User: A phenylalanine sits at the very end of this target, a DUF952 domain-containing protein from Cyanophyceae, and the binder is a nanobody.

Target sequence: MALIFHIAERSQWQAAEADGVYQHPSLQTEGFIHCSTAEQVVWVANSFFRGQQGLVLLGIDSEQLGETLRYDEVEGVGAFPHVYGPIACDAVVQVLQFEPDADGTFALPSEVLSFEF

Starting nanobody: QVQLQESGGGLVQAGGSLRLSCAASGRTSSIAISGWFRQAPGKEREFVAAILSINGSTYDADSVKGRFAISRDNAKNTVYLQMNSLKPEDTAVYYCAAKTRSISGGRQPTESYWGQGTQVTVSS

Predicted structure:
């Protein structure tokens, strides 16, 4: 199982569980949902989510995403997994609490590394 | 393809120290995450430590925090696990692992590679 990750608001994930499908506004604005590999998660969190509370880290089985998954080059940073469609909740195999430390920065939850290999 | 070979295991008295090495060969530039896992007889494999290639950040399991340290020598394509203040509970087979990064334009996720393992035995 090869995981990719998405940082989500807890309330948006809870609503998605009721619907069976997770959607994000970026589908409308950019055409895809932003995801990360385990190596990329902390950089993304600290670049764009610093200090934000009420987040969860979704671990997604990339093998269940089919043709919607593409790895797109982000200049100067690397190839990022982008999901060109809604994500079925059945593809989400981990839901981890993802809260910043007291200084507002994030660390990778150890559960990610335990499951990643 | 990436190949991993552990070395440095052995028998050590409680309170002692040991340094494990994991030499990587093959397509080593594709490695995104390197790590150490361990498995004691009759138990599940457990995470010990990891280091990210992009920035050298390290992560340790709570059970070894403050006693073990992962490090990397990029010139030698080798990852180390420094193990201090060893306890009998640290007795296990230690496995080196590597996870490769994704390639732009592909659909294939990252891949995982494992070494054969090296035995560490801590006597009381």
């Amino acid at each position: 199982m090869a995981l990719i990750f998405h940082i989500a608001e807890r309330s948006q994930w809870q609503a998605a569980e009721a619907d069976g499908v997770y959607q994000h506004p970026s589908l409308q604005t950019e055409g895809f949902i932003h995801c990360s590999t385990a190596e990329q998660v902390v950089w993304v969190a600290n670049s764009f989510f610093r200090g934000q509370q009420g987040l969860v880290l979704l671990g997604i089985d990339s093998e269940q995403l089919g043709e919607t998954l593409r790895y797109d080059e982000v200049e100067g940073v690397g190839a990022f997994p982008h999901v060109y469609g809604p994500i079925a909740c059945d593809a989400v195999v981990q839901v981890l609490q993802f809260e910043p430390d007291a200084d507002g920065t994030f660390a990778l939850p150890s559960e990610v590394l335990s499951f990643e290999f | 393809q990436v190949q991993l070979q552990e070395s440095g295991g052995g028998l050590v008295q409680a309170g002692g120290s040991l340094r494990l090495s994991c030499a990587a060969s093959g397509r080593t530039s594709s490695i995104a995450i390197s790590g150490w896992f361990r498995q004691a007889p009759g138990k599940e494999r457990e995470f010990v430590a990891a280091i990210l290639s992009i920035n050298g950040s390290t992560y340790d399991a709570d059970s070894v925090k403050g006693r073990f340290a992962i490090s990397r020598d990029n010139a030698k394509n080798t990852v180390y696990l420094q193990m201090n203040s060893l306890k009998p509970e640290d007795t296990a087979v230690y496995y080196c692992a590597a996870k490769t990064r994704s390639i732009s334009g592909g659909r294939q996720p990252t891949e995982s590679y494992w070494g054969q393992g090296t035995q560490v035995t801590v006597s009381s």

How should I read the rounds?

Model: Every structure and binding effect here comes from computation, and none from laboratory measurement. Each round is compared with the reference, the best design up to that point. Changes are always in the binder, numbered straight along its chain rather than by an antibody scheme.

User: Should A98S be considered a gain-of-binding variant?

Model: No, predicted binding is neutral. The starting design has no reliable placement on the target, and adding a hydroxyl at this CDR3 position does not give it one. The start remains the reference.

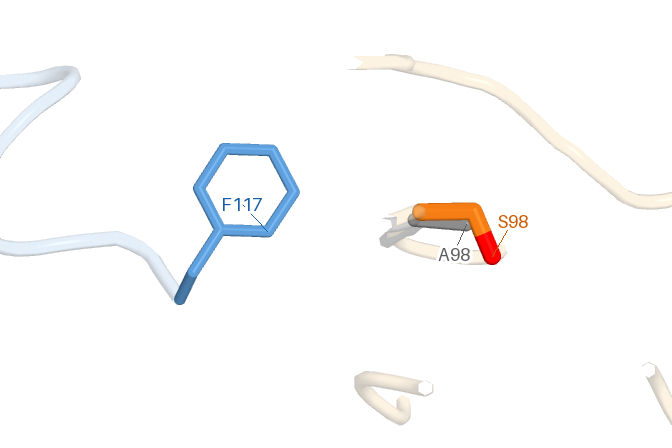
A98S near target F117, with the old side chain gray, the new one orange and target residues blue. Each close-up shows one of several predicted models, with close polar atoms joined by dashes; only those that persist from model to model count as bonds in the text.

User: Would Y59Q be a gain or a loss for binding to the target?

Model: A predicted gain, and it becomes the reference. The binder now settles into a defined position. Q59, in CDR2, hydrogen-bonds to the backbone of target P109 and L113 and rests against S110 and L113. A slender, flexible amide plausibly reaches backbone groups that a rigid tyrosine ring cannot.

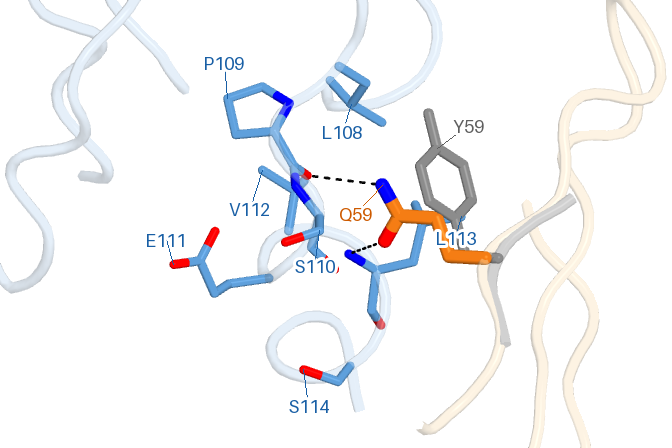
Y59Q beside target P109, S110 and L113, with the old binder overlaid on the new pose.

User: Verdict on K99Y?

Model: Strongly detrimental in the predictions. K99, in CDR3, hydrogen-bonds to the backbone of target M1 and E116 and lies along E116 and F117, the terminal phenylalanine. With tyrosine, the complex becomes uncertain. A long, positive side chain probably suits this acidic end of the target better than a ring does.

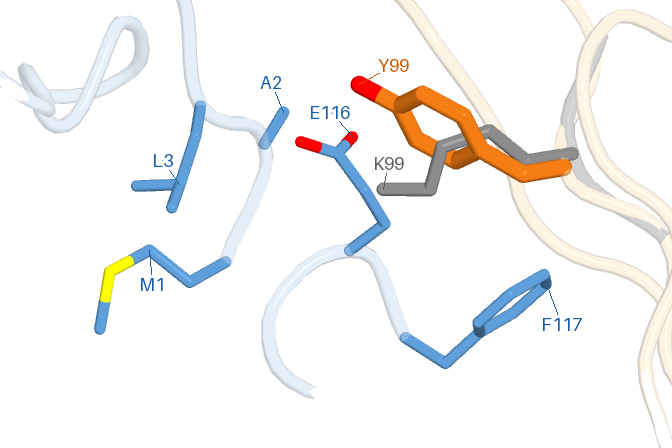
K99Y overlaid on the earlier pose, near target M1, E116 and F117.

User: What happens to binding in the S104L variant?

Model: It likely goes down sharply. The CDR3 serine hydrogen-bonds to the backbone of target E73, and the leucine variant cannot be placed with confidence. Leucine has no hydroxyl and takes more room, and either difference could be responsible.

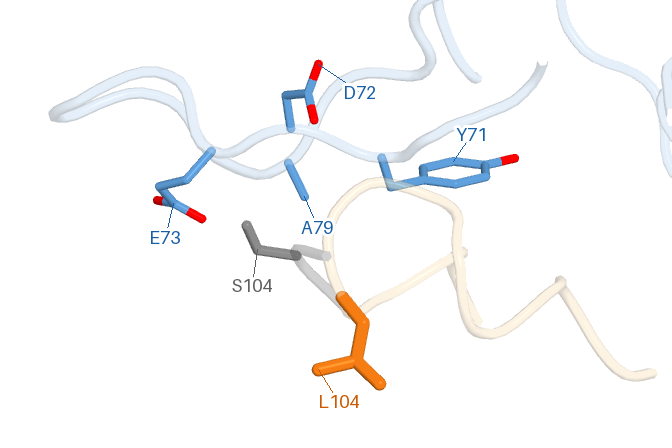
S104L overlaid on the earlier pose, near target Y71 and E73.

User: Could I33S give the binder a tighter hold on the target?

Model: No, a much looser hold is predicted. I33, in CDR1, nestles against target L113, E116 and F117, and with serine no dependable arrangement emerges. A small polar residue presumably leaves this largely hydrophobic patch poorly covered.

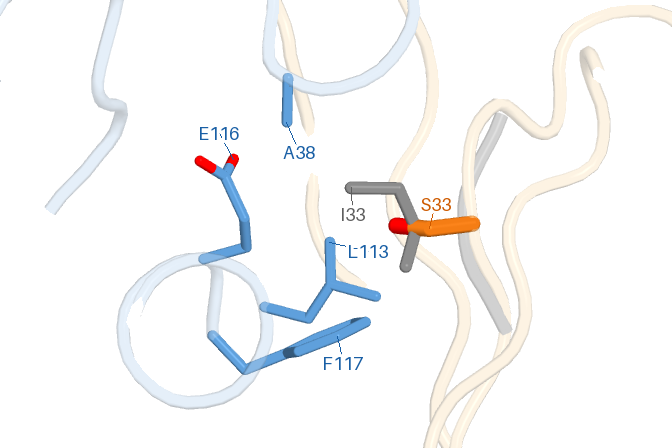
I33S overlaid on the earlier pose, near target L113, E116 and F117.

User: Should I33V be considered a gain-of-binding variant?

Model: No, computed binding is neutral, so the reference keeps isoleucine. Valine gives up the contacts with target L113 and E116 but still meets F117. Set beside serine, this suggests that a branched hydrophobic group matters more here than its full reach.

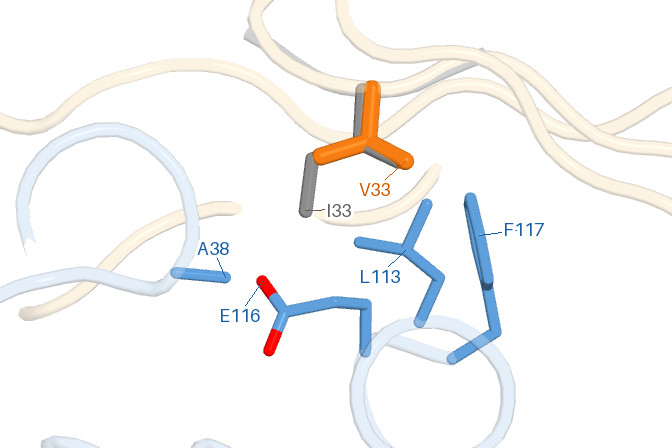
I33V with target L113, E116 and F117.

User: Is A97G a gain or a loss?

Model: A large predicted loss. A97, at the base of CDR3, sets its methyl group against target F117, and with glycine the binder has no clear position. Glycine removes that methyl and makes the backbone more flexible, and both could contribute.

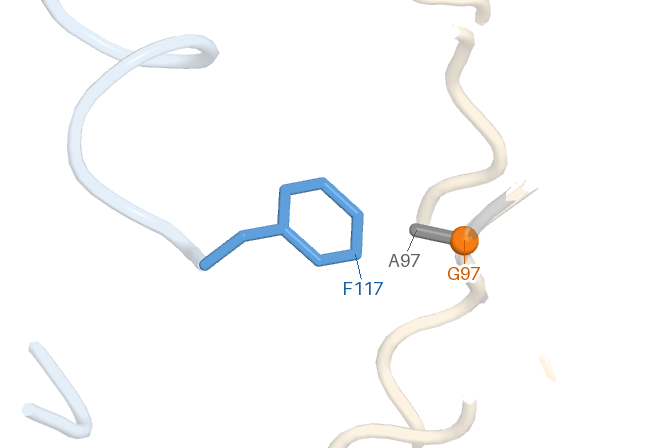
A97G overlaid on the earlier pose, next to target F117.

User: Verdict on R107G?

Model: Neutral, as modelled, and it is not kept. The CDR3 arginine lies against target E67 and forms a salt bridge with it, whereas glycine only grazes L69 and Y71. That charge pair seems dispensable, perhaps because exposed salt bridges compete with water.

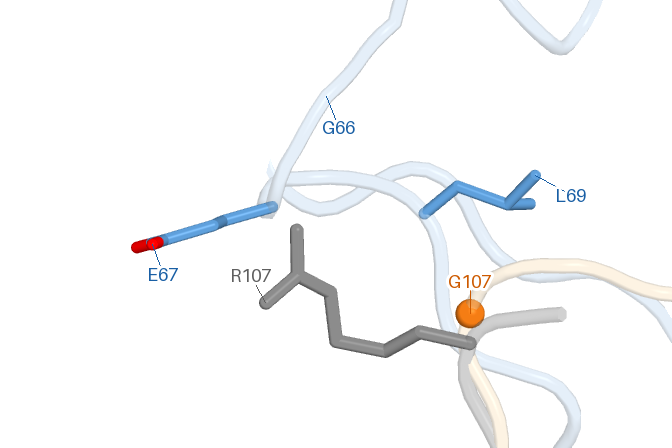
R107G near target E67 and L69.

User: What happens to binding with A97N?

Model: It is expected to fall steeply. Alanine's contact with target F117 gives way to an unresolved complex. Asparagine is larger and polar, which probably makes it a poor fit for a close space beside an aromatic ring.

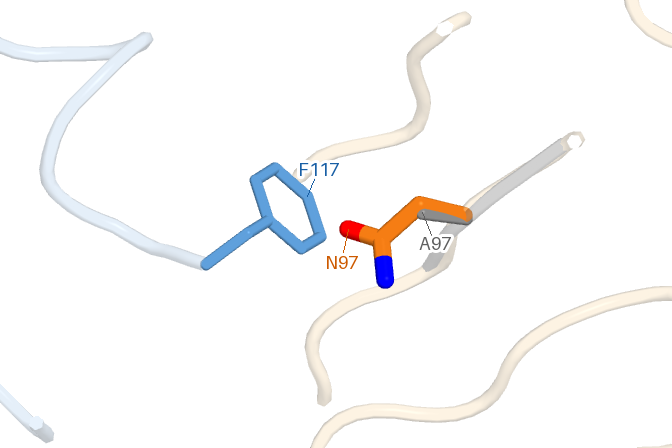
A97N overlaid on the earlier pose, beside target F117.

User: Could S53N tighten the hold?

Model: No, the predicted hold stays similar, and serine stays. In CDR2 it just brushes target E39, while asparagine makes no lasting contact. There appears to be little at stake in this swap.

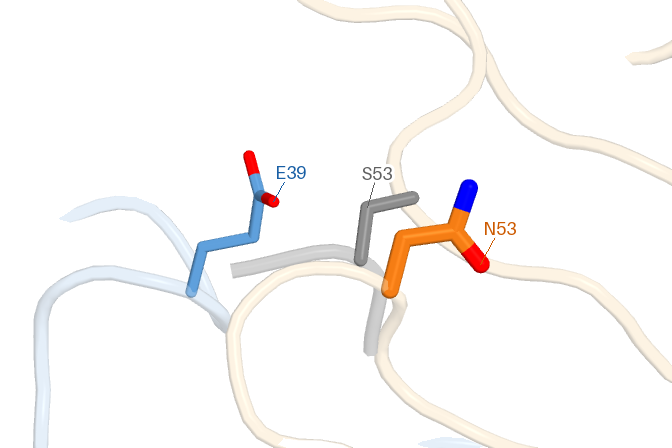
S53N near target E39.

User: Should Q59L count as a gain-of-binding variant?

Model: No, it loses a great deal of predicted binding. Glutamine's hydrogen bonds to the backbone of target P109 and L113 are impossible for a leucine side chain, and the placement becomes unreliable. Since tyrosine also leaves the binder unsettled, the position seems to call for the amide, and hydrophobic bulk is no substitute.

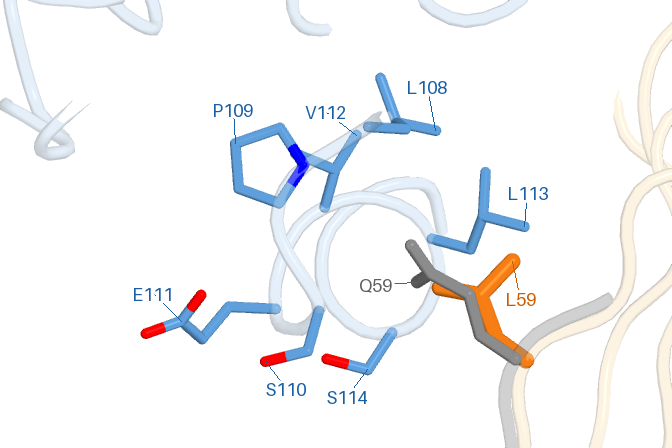
Q59L overlaid on the earlier pose, near target P109, S110 and L113.

User: Would L52N be a gain or a loss?

Model: A heavy loss, by the predictions. L52, in CDR2, leans on target E39 and L113, while the asparagine variant finds no convincing fit. The side chains are similar in size, so hydrophobic character is the likely difference. Even glutamate has a carbon stem that leucine can lie against.

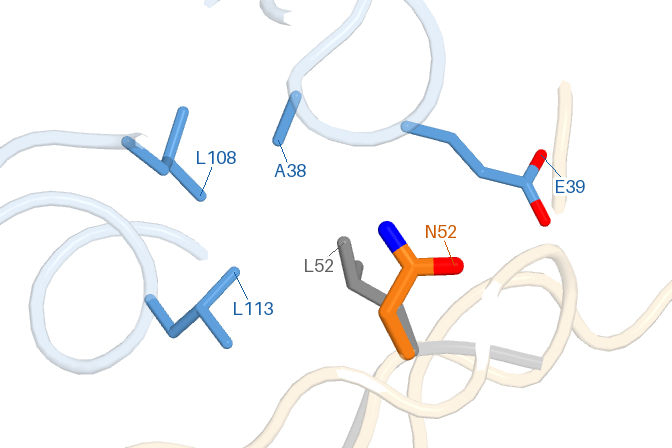
L52N overlaid on the earlier pose, near target E39 and L113.

User: Verdict on A98M?

Model: Neutral in the modelling, so the reference stands. Alanine and methionine both only skim target F117. Elsewhere, binder K99 gains a salt bridge with target E116, and binder S102 a hydrogen bond to target Y71, yet these bring no clear overall benefit.

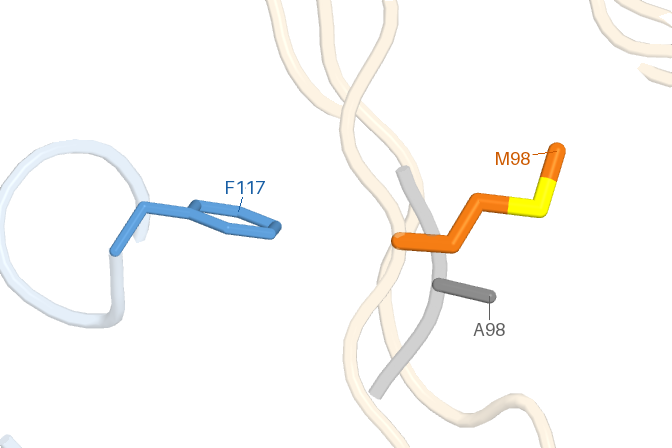
A98M near target F117.

User: What happens to binding in the A97Y variant?

Model: It likely drops a long way. Alanine fits against target F117, but with tyrosine the binder's position is in doubt. With glycine and asparagine also faring badly, the inference is a snug space suited to a methyl group.

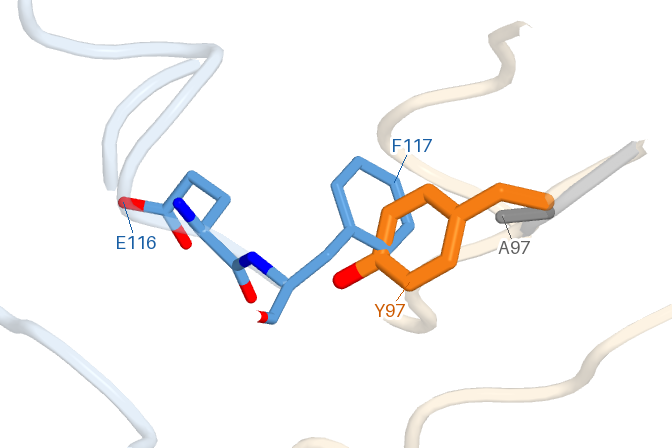
A97Y overlaid on the earlier pose, near target E116 and F117.

User: Could P109V give the binder a tighter hold?

Model: Yes, a tighter hold is predicted, and it joins Y59Q in the reference. The CDR3 proline touches target Y71, whereas valine has no persistent contact. Other binder residues shift: R101 gains contact with target T37 and a salt bridge with E116, and I103 now meets target Y71. Meanwhile I54 leaves target E39, S102 leaves target Y71, and G105 loses its backbone hydrogen bond to that tyrosine. Removing proline's constraint may let the loop rearrange favorably.

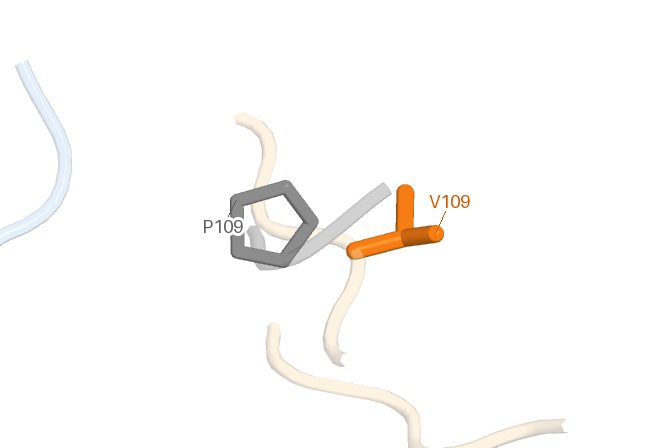
P109V with the old binder overlaid on the new pose and no target residue close enough to draw.

User: Should N55D+V109E be considered a gain-of-binding variant?

Model: Yes, it gains predicted binding, and both changes enter the reference. Neither position 55 in CDR2 nor 109 in CDR3 holds a consistent target contact, before or after. Both become acidic, but the contacts do not explain the gain, and neither change can be credited alone.

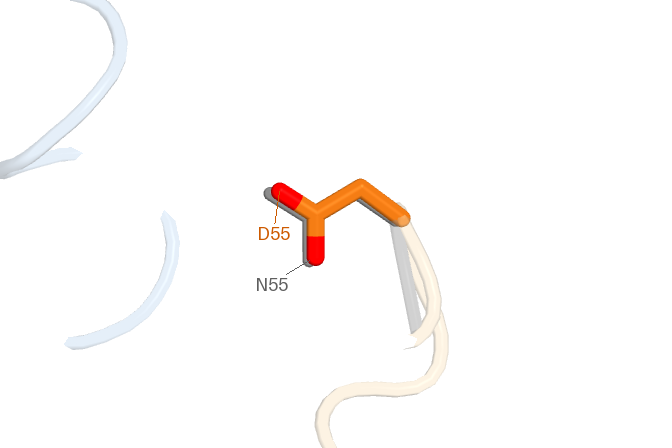
N55D, with no target residue near enough to show.

User: Would I33M+Q108E be a gain or a loss?

Model: A computed loss, so both are dropped. Methionine keeps isoleucine's contacts with target E116 and F117 but misses L113. At CDR3 position 108, glutamate touches and hydrogen-bonds to target Y71, as glutamine does. Elsewhere, binder A50 loses target L113, binder I103 loses target A79, and binder G106 loses its backbone hydrogen bond with target Y71. Thinner coverage of L113 may contribute, but valine at 33 gives up that contact without clear cost, and the changes are not tested separately.

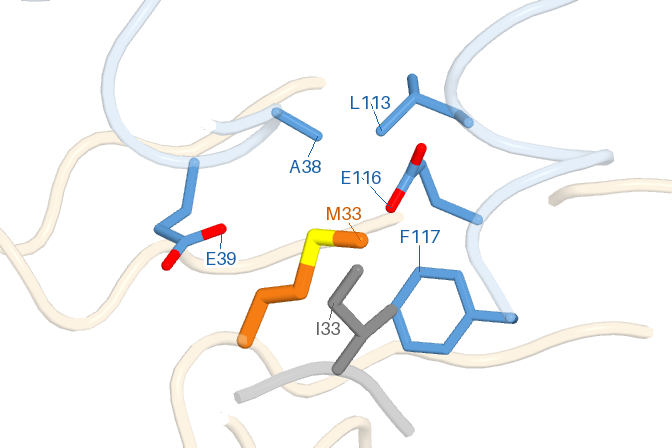
I33M with target L113, E116 and F117.

User: Verdict on S102D?

Model: Beneficial, as predicted, and it becomes the reference. Neither serine nor aspartate at this CDR3 position stays in touch with the target. Binder Q108 gains contact with target A2, while binder I33 loses target E116, binder I103 loses target A79, and binder G106 loses its backbone bond to target Y71. An indirect effect on loop shape is possible, though these contacts offer no clear explanation.

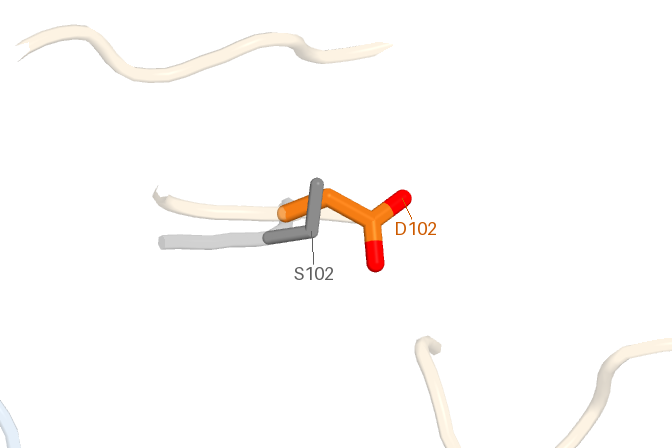
S102D, with no target residue within drawing range.

User: Which design comes out best overall?

Model: The one carrying N55D+Y59Q+S102D+P109E. Its predicted binding is far better than the start's, and its interface is modelled with confidence.

Final sequence: QVQLQESGGGLVQAGGSLRLSCAASGRTSSIAISGWFRQAPGKEREFVAAILSIDGSTQDADSVKGRFAISRDNAKNTVYLQMNSLKPEDTAVYYCAAKTRDISGGRQETESYWGQGTQVTVSS

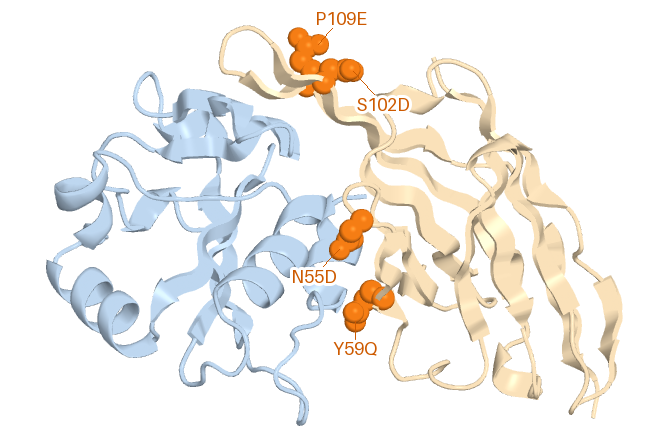
The final complex, with the target pale blue, the binder pale orange and side chains that differ from the start as orange spheres.

User: What does this target want from a binder?

Model: The predictions favor hydrophobic cover for target F117 and L113. Binder I33, A97, K99 and S112, with framework F37 and W114, surround the phenylalanine, while binder I33, F47, A50 and Q59 meet the leucine. Position 33 does well with isoleucine or valine, 97 with alanine, and 52 with leucine, which in the final design lies against target E39.

Polar groups are favored around that core. Glutamine at binder 59 reaches the target backbone, finally at L108. Binder K99 bonds to the backbone of target E116, and binder R101 forms salt bridges with target E39 and E116. Binder I103 and Q108 engage target Y71, and binder I54 rests on target Q40 and W43, though their individual importance is untested. Away from direct contact, the predictions prefer aspartate at binder 102 and the acidic pair at 55 and 109, for unclear reasons.

In the binder, they argue against serine at 33, asparagine at 52, tyrosine or leucine at 59, glycine or larger residues at 97, tyrosine at 99, leucine at 104, proline at 109, and the combination I33M+Q108E.